The binder covers a patch of the bacterial response regulator DivK made up of one exposed helix, the loops beside it and the edges of neighbouring helices. It is an antibody Fv, with heavy- and light-chain residues marked H: and L:, while target residues have no prefix. Numbering is sequential along each chain. All structures and binding effects here are computed, and none has been measured.

Target sequence: MAKILIVEDTPANMRLLIVILEKAGHRLLLAPVASEGILIAQQEQPDLILMDVQLPGMNGLEATRLLKADPVTQGIPVIAITAFAMSGDKEYFINAGCDGYLAKPIRYKELLAAVENALKK

Starting design: VH: QVQLQQSGTELKKPGASVKISCKATGYDLADYIMEWIKQRPGHGLEWIGEILPILGYTNYNENFKGKATFTANTSSNTVYMQLSSLTSEDSAVYYCARLNSDDGERYWGQGTLVTVSA VL: DIVMTQSQKFMSTSVGDRVSVTCKASQNVYNFLAWYQEKPGQSPKTLIYSASKRASGVPDRFTGSASGTDFTLTITNVQSEDLAEYFCQQEYSVPYTFGGGTKLEIK

Predicted starting complex, target first:
Amino acid sequence: MAKILIVEDTPANMRLLIVILEKAGHRLLLAPVASEGILIAQQEQPDLILMDVQLPGMNGLEATRLLKADPVTQGIPVIAITAFAMSGDKEYFINAGCDGYLAKPIRYKELLAAVENALKK
Amino acid sequence: QVQLQQSGTELKKPGASVKISCKATGYDLADYIMEWIKQRPGHGLEWIGEILPILGYTNYNENFKGKATFTANTSSNTVYMQLSSLTSEDSAVYYCARLNSDDGERYWGQGTLVTVSA
Amino acid sequence: DIVMTQSQKFMSTSVGDRVSVTCKASQNVYNFLAWYQEKPGQSPKTLIYSASKRASGVPDRFTGSASGTDFTLTITNVQSEDLAEYFCQQEYSVPYTFGGGTKLEIK
Repeated sequence: MAKILIVEDTPANMRLLIVILEKAGHRLLLAPVASEGILIAQQEQPDLILMDVQLPGMNGLEATRLLKADPVTQGIPVIAITAFAMSGDKEYFINAGCDGYLAKPIRYKELLAAVENALKK
Repeated sequence: QVQLQQSGTELKKPGASVKISCKATGYDLADYIMEWIKQRPGHGLEWIGEILPILGYTNYNENFKGKATFTANTSSNTVYMQLSSLTSEDSAVYYCARLNSDDGERYWGQGTLVTVSA
Repeated sequence: DIVMTQSQKFMSTSVGDRVSVTCKASQNVYNFLAWYQEKPGQSPKTLIYSASKRASGVPDRFTGSASGTDFTLTITNVQSEDLAEYFCQQEYSVPYTFGGGTKLEIK
């Protein structure tokens, strides 16, 4: 059981993530907007952040860089969620500071495995 | 093509129960959120709840807890909603709908009319 | 529960006109709002999701917009086939509540 922040602006994607992670017994914090996600991360100190890369305004990789530059949040693992999962994209997300990534459409077994791996610290 | 085929019209007496089916074709329903929605003329639309079959997850609007129960048979690609202890207020058209995460669109069943009369 | 209010129950317009259907949420739902069209004798159909994105196959004369908790579905160049009832729904918090609906009549 962990406290997980989800940063996602698409209602359907957010709903799927909620269903899977709540069934797995996790406690969830929700941020439809990246700037609010950063504030929640600072205030609530989640154990993990799921960050949709494609967010309007501040994109998820920019938000990740801000989180990793801030001593208050830099230790929180971040998994990127992306529509683009081409070979080679992994290095792009690692260079932005992400601790893992998942491709859309989200598959529940892959999501749970990525979450478990990231929580092992 | 994604299609949702619901069972036919139901005529029931107060106090009975009814089970409405929603059969999916064109996709495997196990991995998708399926919703149920109630429509009474003059009362608009009400979200009843949702099921994700692969995980055995159900979630109900508080107003329908004890009234509605969702189940699924993944081998027949079908979800069900049972309504218990029927009253005249349960007379409505009931829709199943599948949420499409790619574009936010829903695929709707054709609706099932339930009529409860003495 | 989040209350979705469509204050206009009925609206009348003419072919070629511009009409706006409004919906107000009782609290912040961000862009987690959808608009549905229900034509007589048919199942509801999604017009707009995420407050402003058109569903597949929906003409560009349908647009969604938001200002805070106030949401608007705008139909330009209204066509006779737009005779329908229009519903909003918030998708932010369970239960995912609907507005009461607005019936659009075309003269």

The first variant, H:Tyr57His + H:Ser101Gln + L:Phe32Trp + L:Tyr96Trp, is predicted to be harmless but no improvement. The tryptophans cover much the same ground as the rings they replace, with L:Trp32 on Asp9, Pro11, Met14 and Pro32. H:Gln101 adds a backbone hydrogen bond with Asn13, but H:His57 leaves Lys23, and H:Glu35 loses its salt bridge to Arg15. These changes may cancel out, and the start remains the running best.

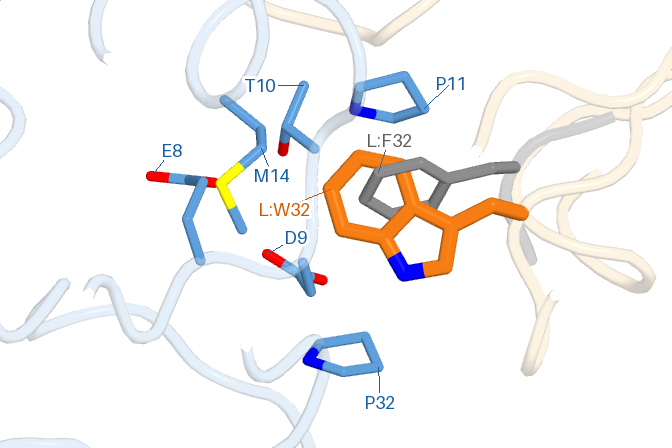
L:Phe32Trp beside Asp9, Pro11, Met14 and Pro32, with the old side chain gray, the new one orange and target residues blue. The close-ups each come from a single predicted structure, whose polar contacts are dashed; the text follows the consensus of the predictions, so the two can differ.

With H:Ile54Val + H:Tyr57Phe + L:Tyr92Thr, the modelled interaction gets weaker. H:Val54 still meets Tyr108, but H:Phe57 gives up Lys23 and the short L:Thr92 no longer reaches Pro32. L:Tyr30 also loses its hydrogen bond to Glu36. Thinner contact at both ends of the patch is a plausible cause.

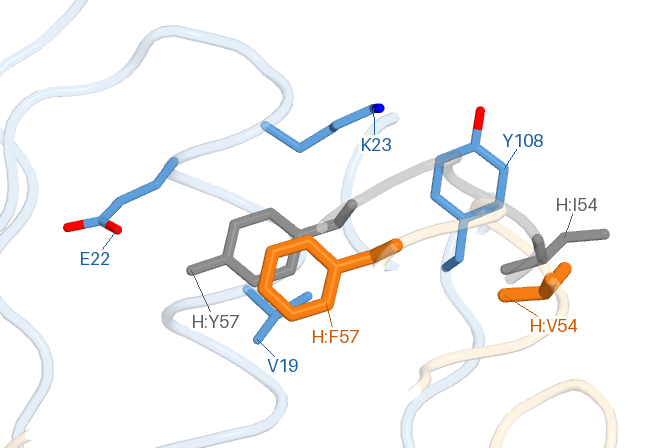
H:Tyr57Phe and H:Ile54Val with Val19, Lys23 and Tyr108.

H:Leu52Glu + H:Arg106Ser + L:Tyr30Leu + L:Phe32Met brings a large predicted loss. The binder cannot be placed reliably, so there are no new contacts to read. Putting a charge where H:Leu52 lay against Val19 could be costly, as could removing the light-chain rings around Pro32.

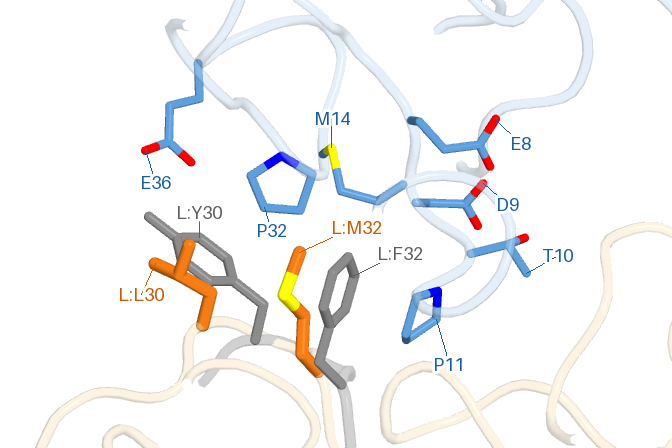
L:Phe32Met and L:Tyr30Leu with Pro11, Pro32 and Glu36.

H:Ile33His + H:Gly56Glu + H:Leu99Ile is expected to reduce affinity sharply. H:His33 extends from Arg15 onto Leu16 and Val19, while H:Ile99 loses Arg15 and the light chain's tyrosines give up contacts on Pro32 and Val33. A polar ring may suit this greasy stretch of helix poorly, though the contacts don't settle it.

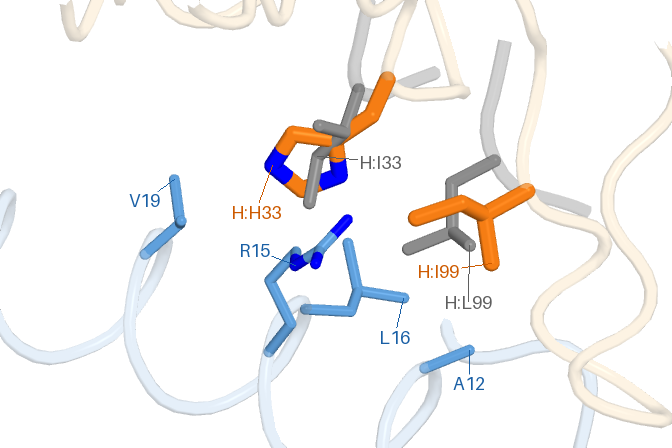
H:Ile33His and H:Leu99Ile near Ala12, Arg15, Leu16 and Val19.

For H:Asp31Glu + H:Ile54Gly + H:Asp102Glu + H:Gly104Ser, the predicted effect is positive. The longer H:Glu31 in CDR-H1 reaches Tyr108, where aspartate had no lasting contact, and H:Gly54 trades side-chain packing on Tyr108 for a backbone hydrogen bond. In CDR-H3, H:Ser104 gains a bond to the Ala12 backbone, while H:Glu102 only grazes the target. The new bonds probably contribute, and all four edits enter the running best.

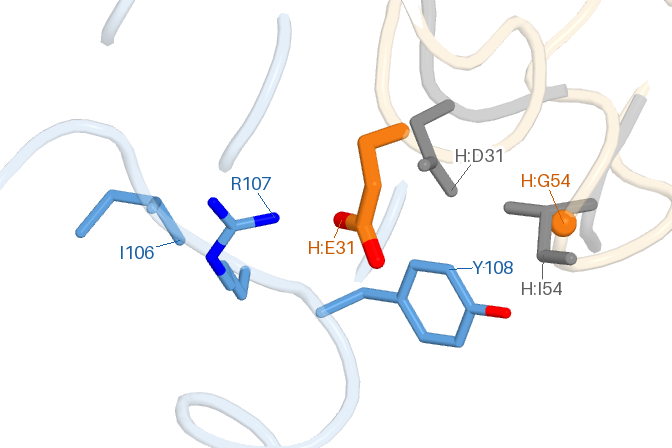
H:Asp31Glu and H:Ile54Gly with Ile106, Arg107 and Tyr108.

H:Asn100Arg + H:Ser101Gln + L:Glu91Leu is predicted to be helpful. Where serine only brushed the start of the helix, H:Gln101 hydrogen-bonds to Asn13 and the Ala12 backbone, a job that suits a long, neutral amide. L:Leu91 keeps Pro11 but gives up a salt bridge to Arg15, and H:Arg100 stays peripheral. The same glutamine appeared in the neutral first variant, so its surroundings may matter. All three edits are carried forward.

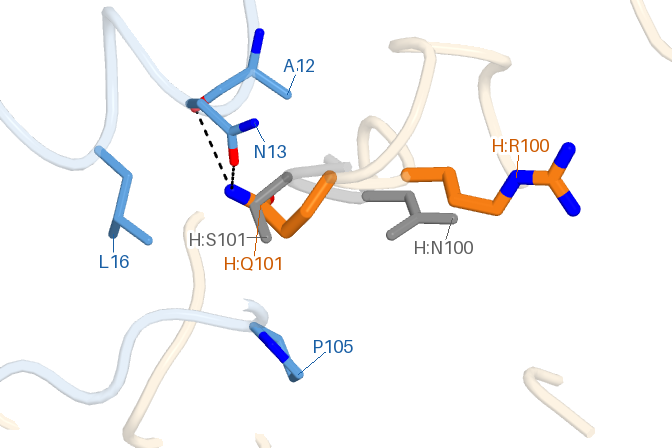
H:Ser101Gln and H:Asn100Arg near Ala12, Asn13, Leu16 and Pro105.

H:Ala30Trp + H:Gly54Phe + L:Leu91Asp makes the modelled interaction much weaker. H:Trp30 finds no stable partner, and H:Phe54 replaces the backbone bond to Tyr108 with packing. L:Asp91 sets a carboxylate against nonpolar Pro11, while H:Gln101 shifts and loses a hydrogen bond to Asn13. Added bulk near Tyr108 may be disturbing the wider fit.

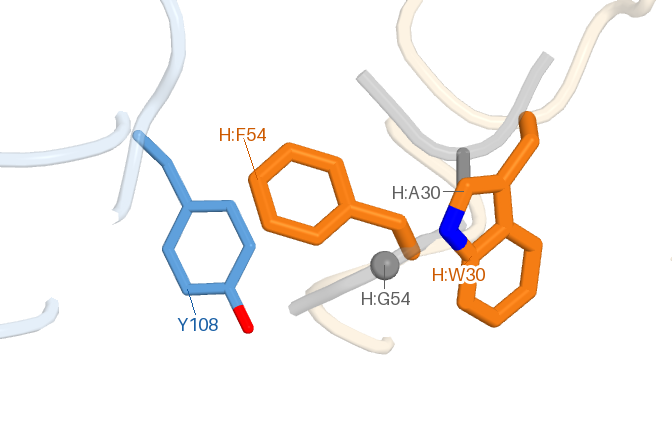
H:Gly54Phe and H:Ala30Trp with Tyr108.

H:Arg100Gly + L:Phe32Leu + L:Tyr96Asn is predicted to be very harmful. L:Phe32 spanned Asp9, Pro11, Met14 and Pro32, whereas leucine holds only Pro11. L:Asn96 hardly reaches Arg15, against which the tyrosine rested. Lost aromatic surface is a likely explanation, although glycine could also loosen CDR-H3.

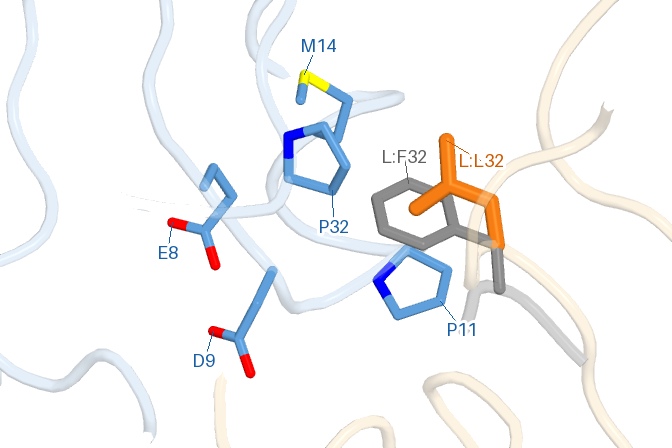
L:Phe32Leu among Asp9, Pro11, Met14 and Pro32.

With H:Glu31Arg + H:Tyr32Pro + H:Leu99Phe + H:Asp103Tyr, the predicted effect is strongly negative. No dependable binding geometry emerges, so only the old contacts offer clues. H:Glu31 formed a salt bridge with Arg107, which arginine could repel. Proline cannot reproduce the hydrogen bond from H:Tyr32 to the Ile106 backbone, and phenylalanine may crowd Ala12.

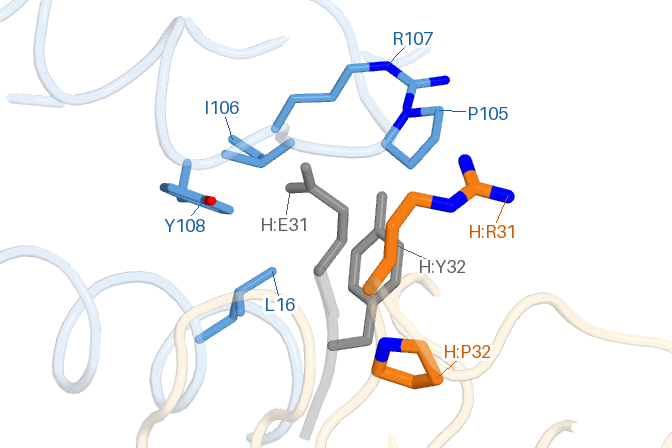
H:Glu31Arg and H:Tyr32Pro with Leu16, Ile106, Arg107 and Tyr108.

H:Glu31Gln + H:Tyr32His + L:Lys53Arg leaves predicted binding about the same. H:Gln31 loses the salt bridge but still lies against Arg107 and bonds to the Tyr108 backbone. H:His32 lets go of Leu16 and Ile106, and L:Arg53 is as disengaged as the lysine was. Neither the salt bridge nor the tyrosine's contacts appear essential, but the running best stays as it is.

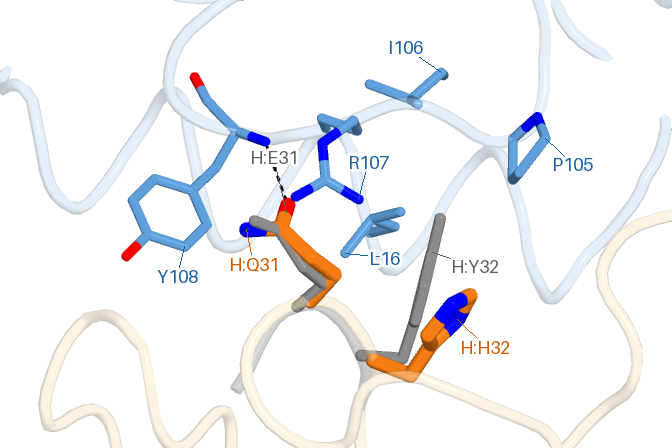
H:Glu31Gln and H:Tyr32His with Leu16, Ile106, Arg107 and Tyr108.

H:Arg100Gln + H:Gln101Glu + L:Phe32Pro gives a predicted loss. H:Glu101 makes backbone hydrogen bonds with Thr10 and Asn13, but both it and H:Ser104 lose their bonds to Ala12. A carboxylate cannot donate to a backbone carbonyl as an amide can, which may be part of the cost. L:Pro32 also surrenders nearly all the phenylalanine's contact, just skimming Pro11.

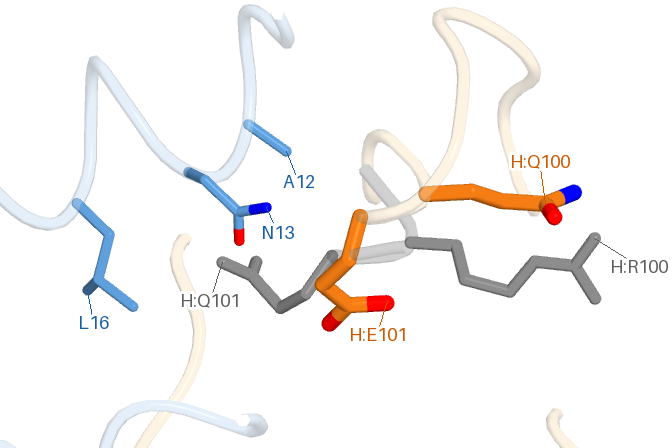
H:Gln101Glu and H:Arg100Gln near Ala12, Asn13 and Leu16.

H:Leu55Ile + H:Tyr57His + H:Glu105Val is expected to enhance affinity. In CDR-H2, H:Ile55 keeps leucine's contacts with Ile20 and Tyr108 and adds Val19 and Lys23. H:His57 stays on Val19 without the tyrosine's hydrogen bond to Arg15, and position H:105 remains off the target. A snugger fit of isoleucine against the helix is the most visible explanation, though it isn't tested alone. This becomes the running best.

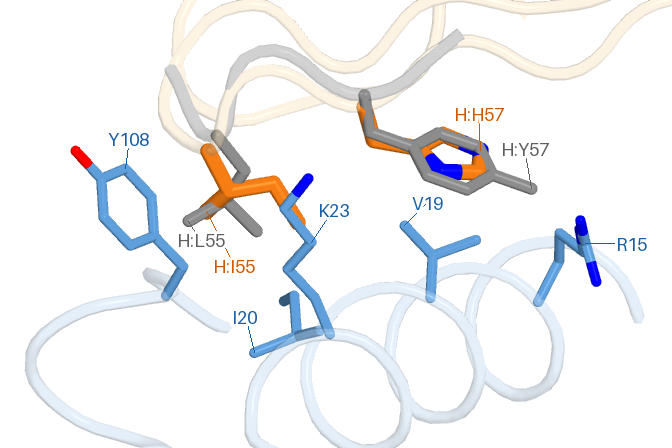
H:Leu55Ile and H:Tyr57His with Arg15, Val19, Ile20, Lys23 and Tyr108.

H:Ile33Val + H:Gly56Trp + H:Arg100Met + L:Phe32Tyr is predicted to be harmful. L:Tyr32 gains a hydrogen bond to the Glu8 backbone, and H:Trp56 makes a backbone bond with Lys23. However, the smaller H:Val33 withdraws from Arg15 and most of Leu16, and H:Leu52 and H:Leu99 lose helix contacts too. That central packing may matter more than the added bonds.

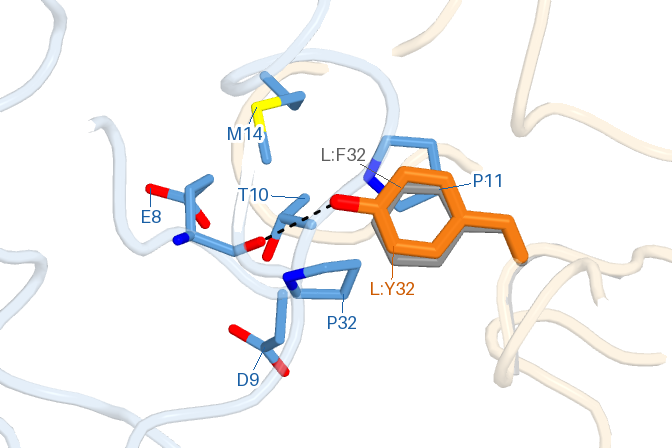
L:Phe32Tyr beside Glu8, Asp9, Pro11, Met14 and Pro32.

After H:Glu50Met + H:Leu99Gly + L:Tyr30His, the modelled interaction is far weaker. H:Met50 touches Arg15 and Val19 but cannot replace the salt bridge, possibly leaving Arg15 enclosed without a countercharge. H:Gly99 has no side chain to cover Ala12, and L:His30 keeps Pro32 while losing Val33 and Glu36. Any of these could contribute.

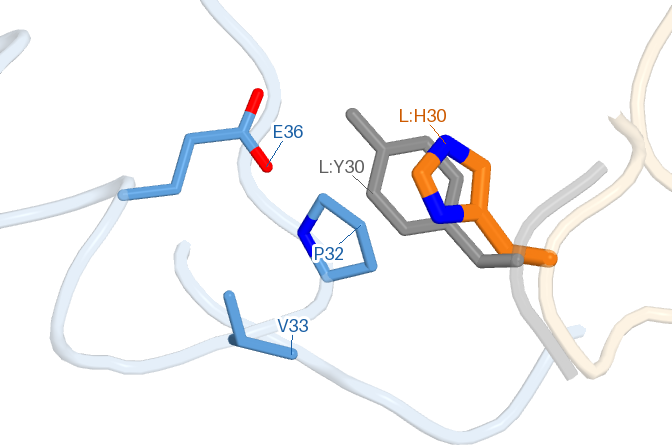
L:Tyr30His with Pro32, Val33 and Glu36.

The predicted effect of H:Ala30Glu + H:Ile55Val + H:His57Arg + L:Leu91Ile is roughly neutral. H:Arg57 and L:Ile91 preserve the contacts with Val19 and Pro11 respectively, and H:Glu30 stays at the fringe of Tyr108. H:Val55 loses Val19 and Ile20, but H:Leu52 picks up Ile20, perhaps compensating. These edits are not kept.

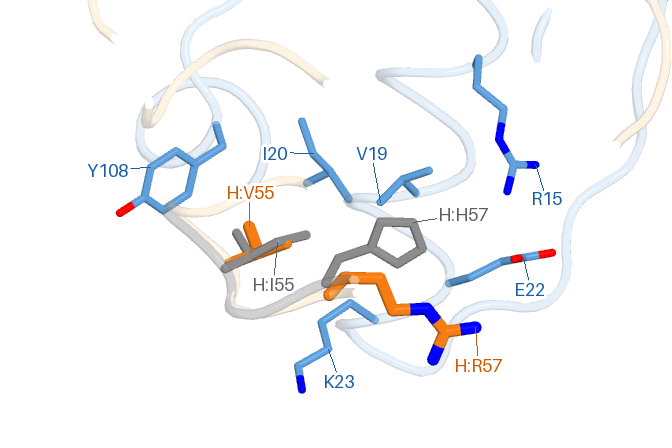
H:Ile55Val and H:His57Arg with Val19, Ile20, Lys23 and Tyr108.

The overall best carries H:Asp31Glu + H:Ile54Gly + H:Leu55Ile + H:Tyr57His + H:Asn100Arg + H:Ser101Gln + H:Asp102Glu + H:Gly104Ser + H:Glu105Val + L:Glu91Leu. It shows a large predicted gain over the start, and its interface is modelled with confidence.

Final design: VH: QVQLQQSGTELKKPGASVKISCKATGYDLAEYIMEWIKQRPGHGLEWIGEILPGIGHTNYNENFKGKATFTANTSSNTVYMQLSSLTSEDSAVYYCARLRQEDSVRYWGQGTLVTVSA VL: DIVMTQSQKFMSTSVGDRVSVTCKASQNVYNFLAWYQEKPGQSPKTLIYSASKRASGVPDRFTGSASGTDFTLTITNVQSEDLAEYFCQQLYSVPYTFGGGTKLEIK

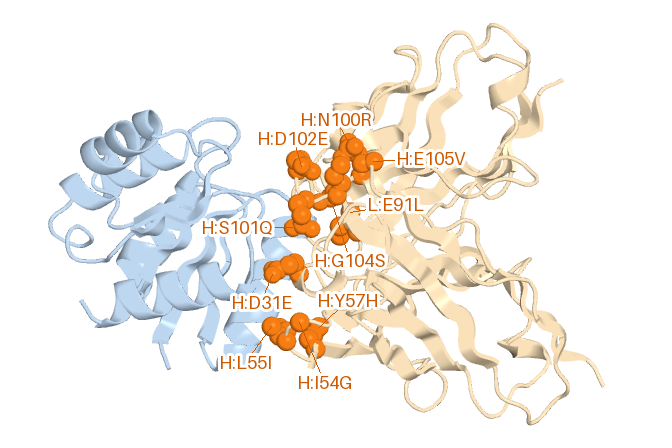
The whole final complex, with the target pale blue, the binder pale orange and the side chains that differ from the start as orange spheres.

Since edits always came in groups, what this target wants at each position is an inference. The predictions favor aliphatic side chains at H:33, H:52, H:55 and H:99 along the helix from Ala12 to Lys23, with Arg15 met by an acid at H:50 and an aromatic ring at L:96. They also favor neutral hydrogen-bonding groups at the start of that helix, namely glutamine at H:101 and serine at H:104. Around Tyr108, the preferred arrangement is glycine at H:54 with glutamate or glutamine at H:31. On the light-chain side, it is an aromatic at L:32 across Pro11 and Pro32, tyrosine at L:30 reaching Glu36, and leucine or isoleucine at L:91.

The predictions argue against replacing the light-chain rings with small side chains, adding bulk at H:30 and H:54, putting a positive charge opposite Arg107, or removing the acid beside Arg15. They likewise disfavor charged or polar replacements at H:33 and H:52, and giving up central helix packing for hydrogen bonds at the rim.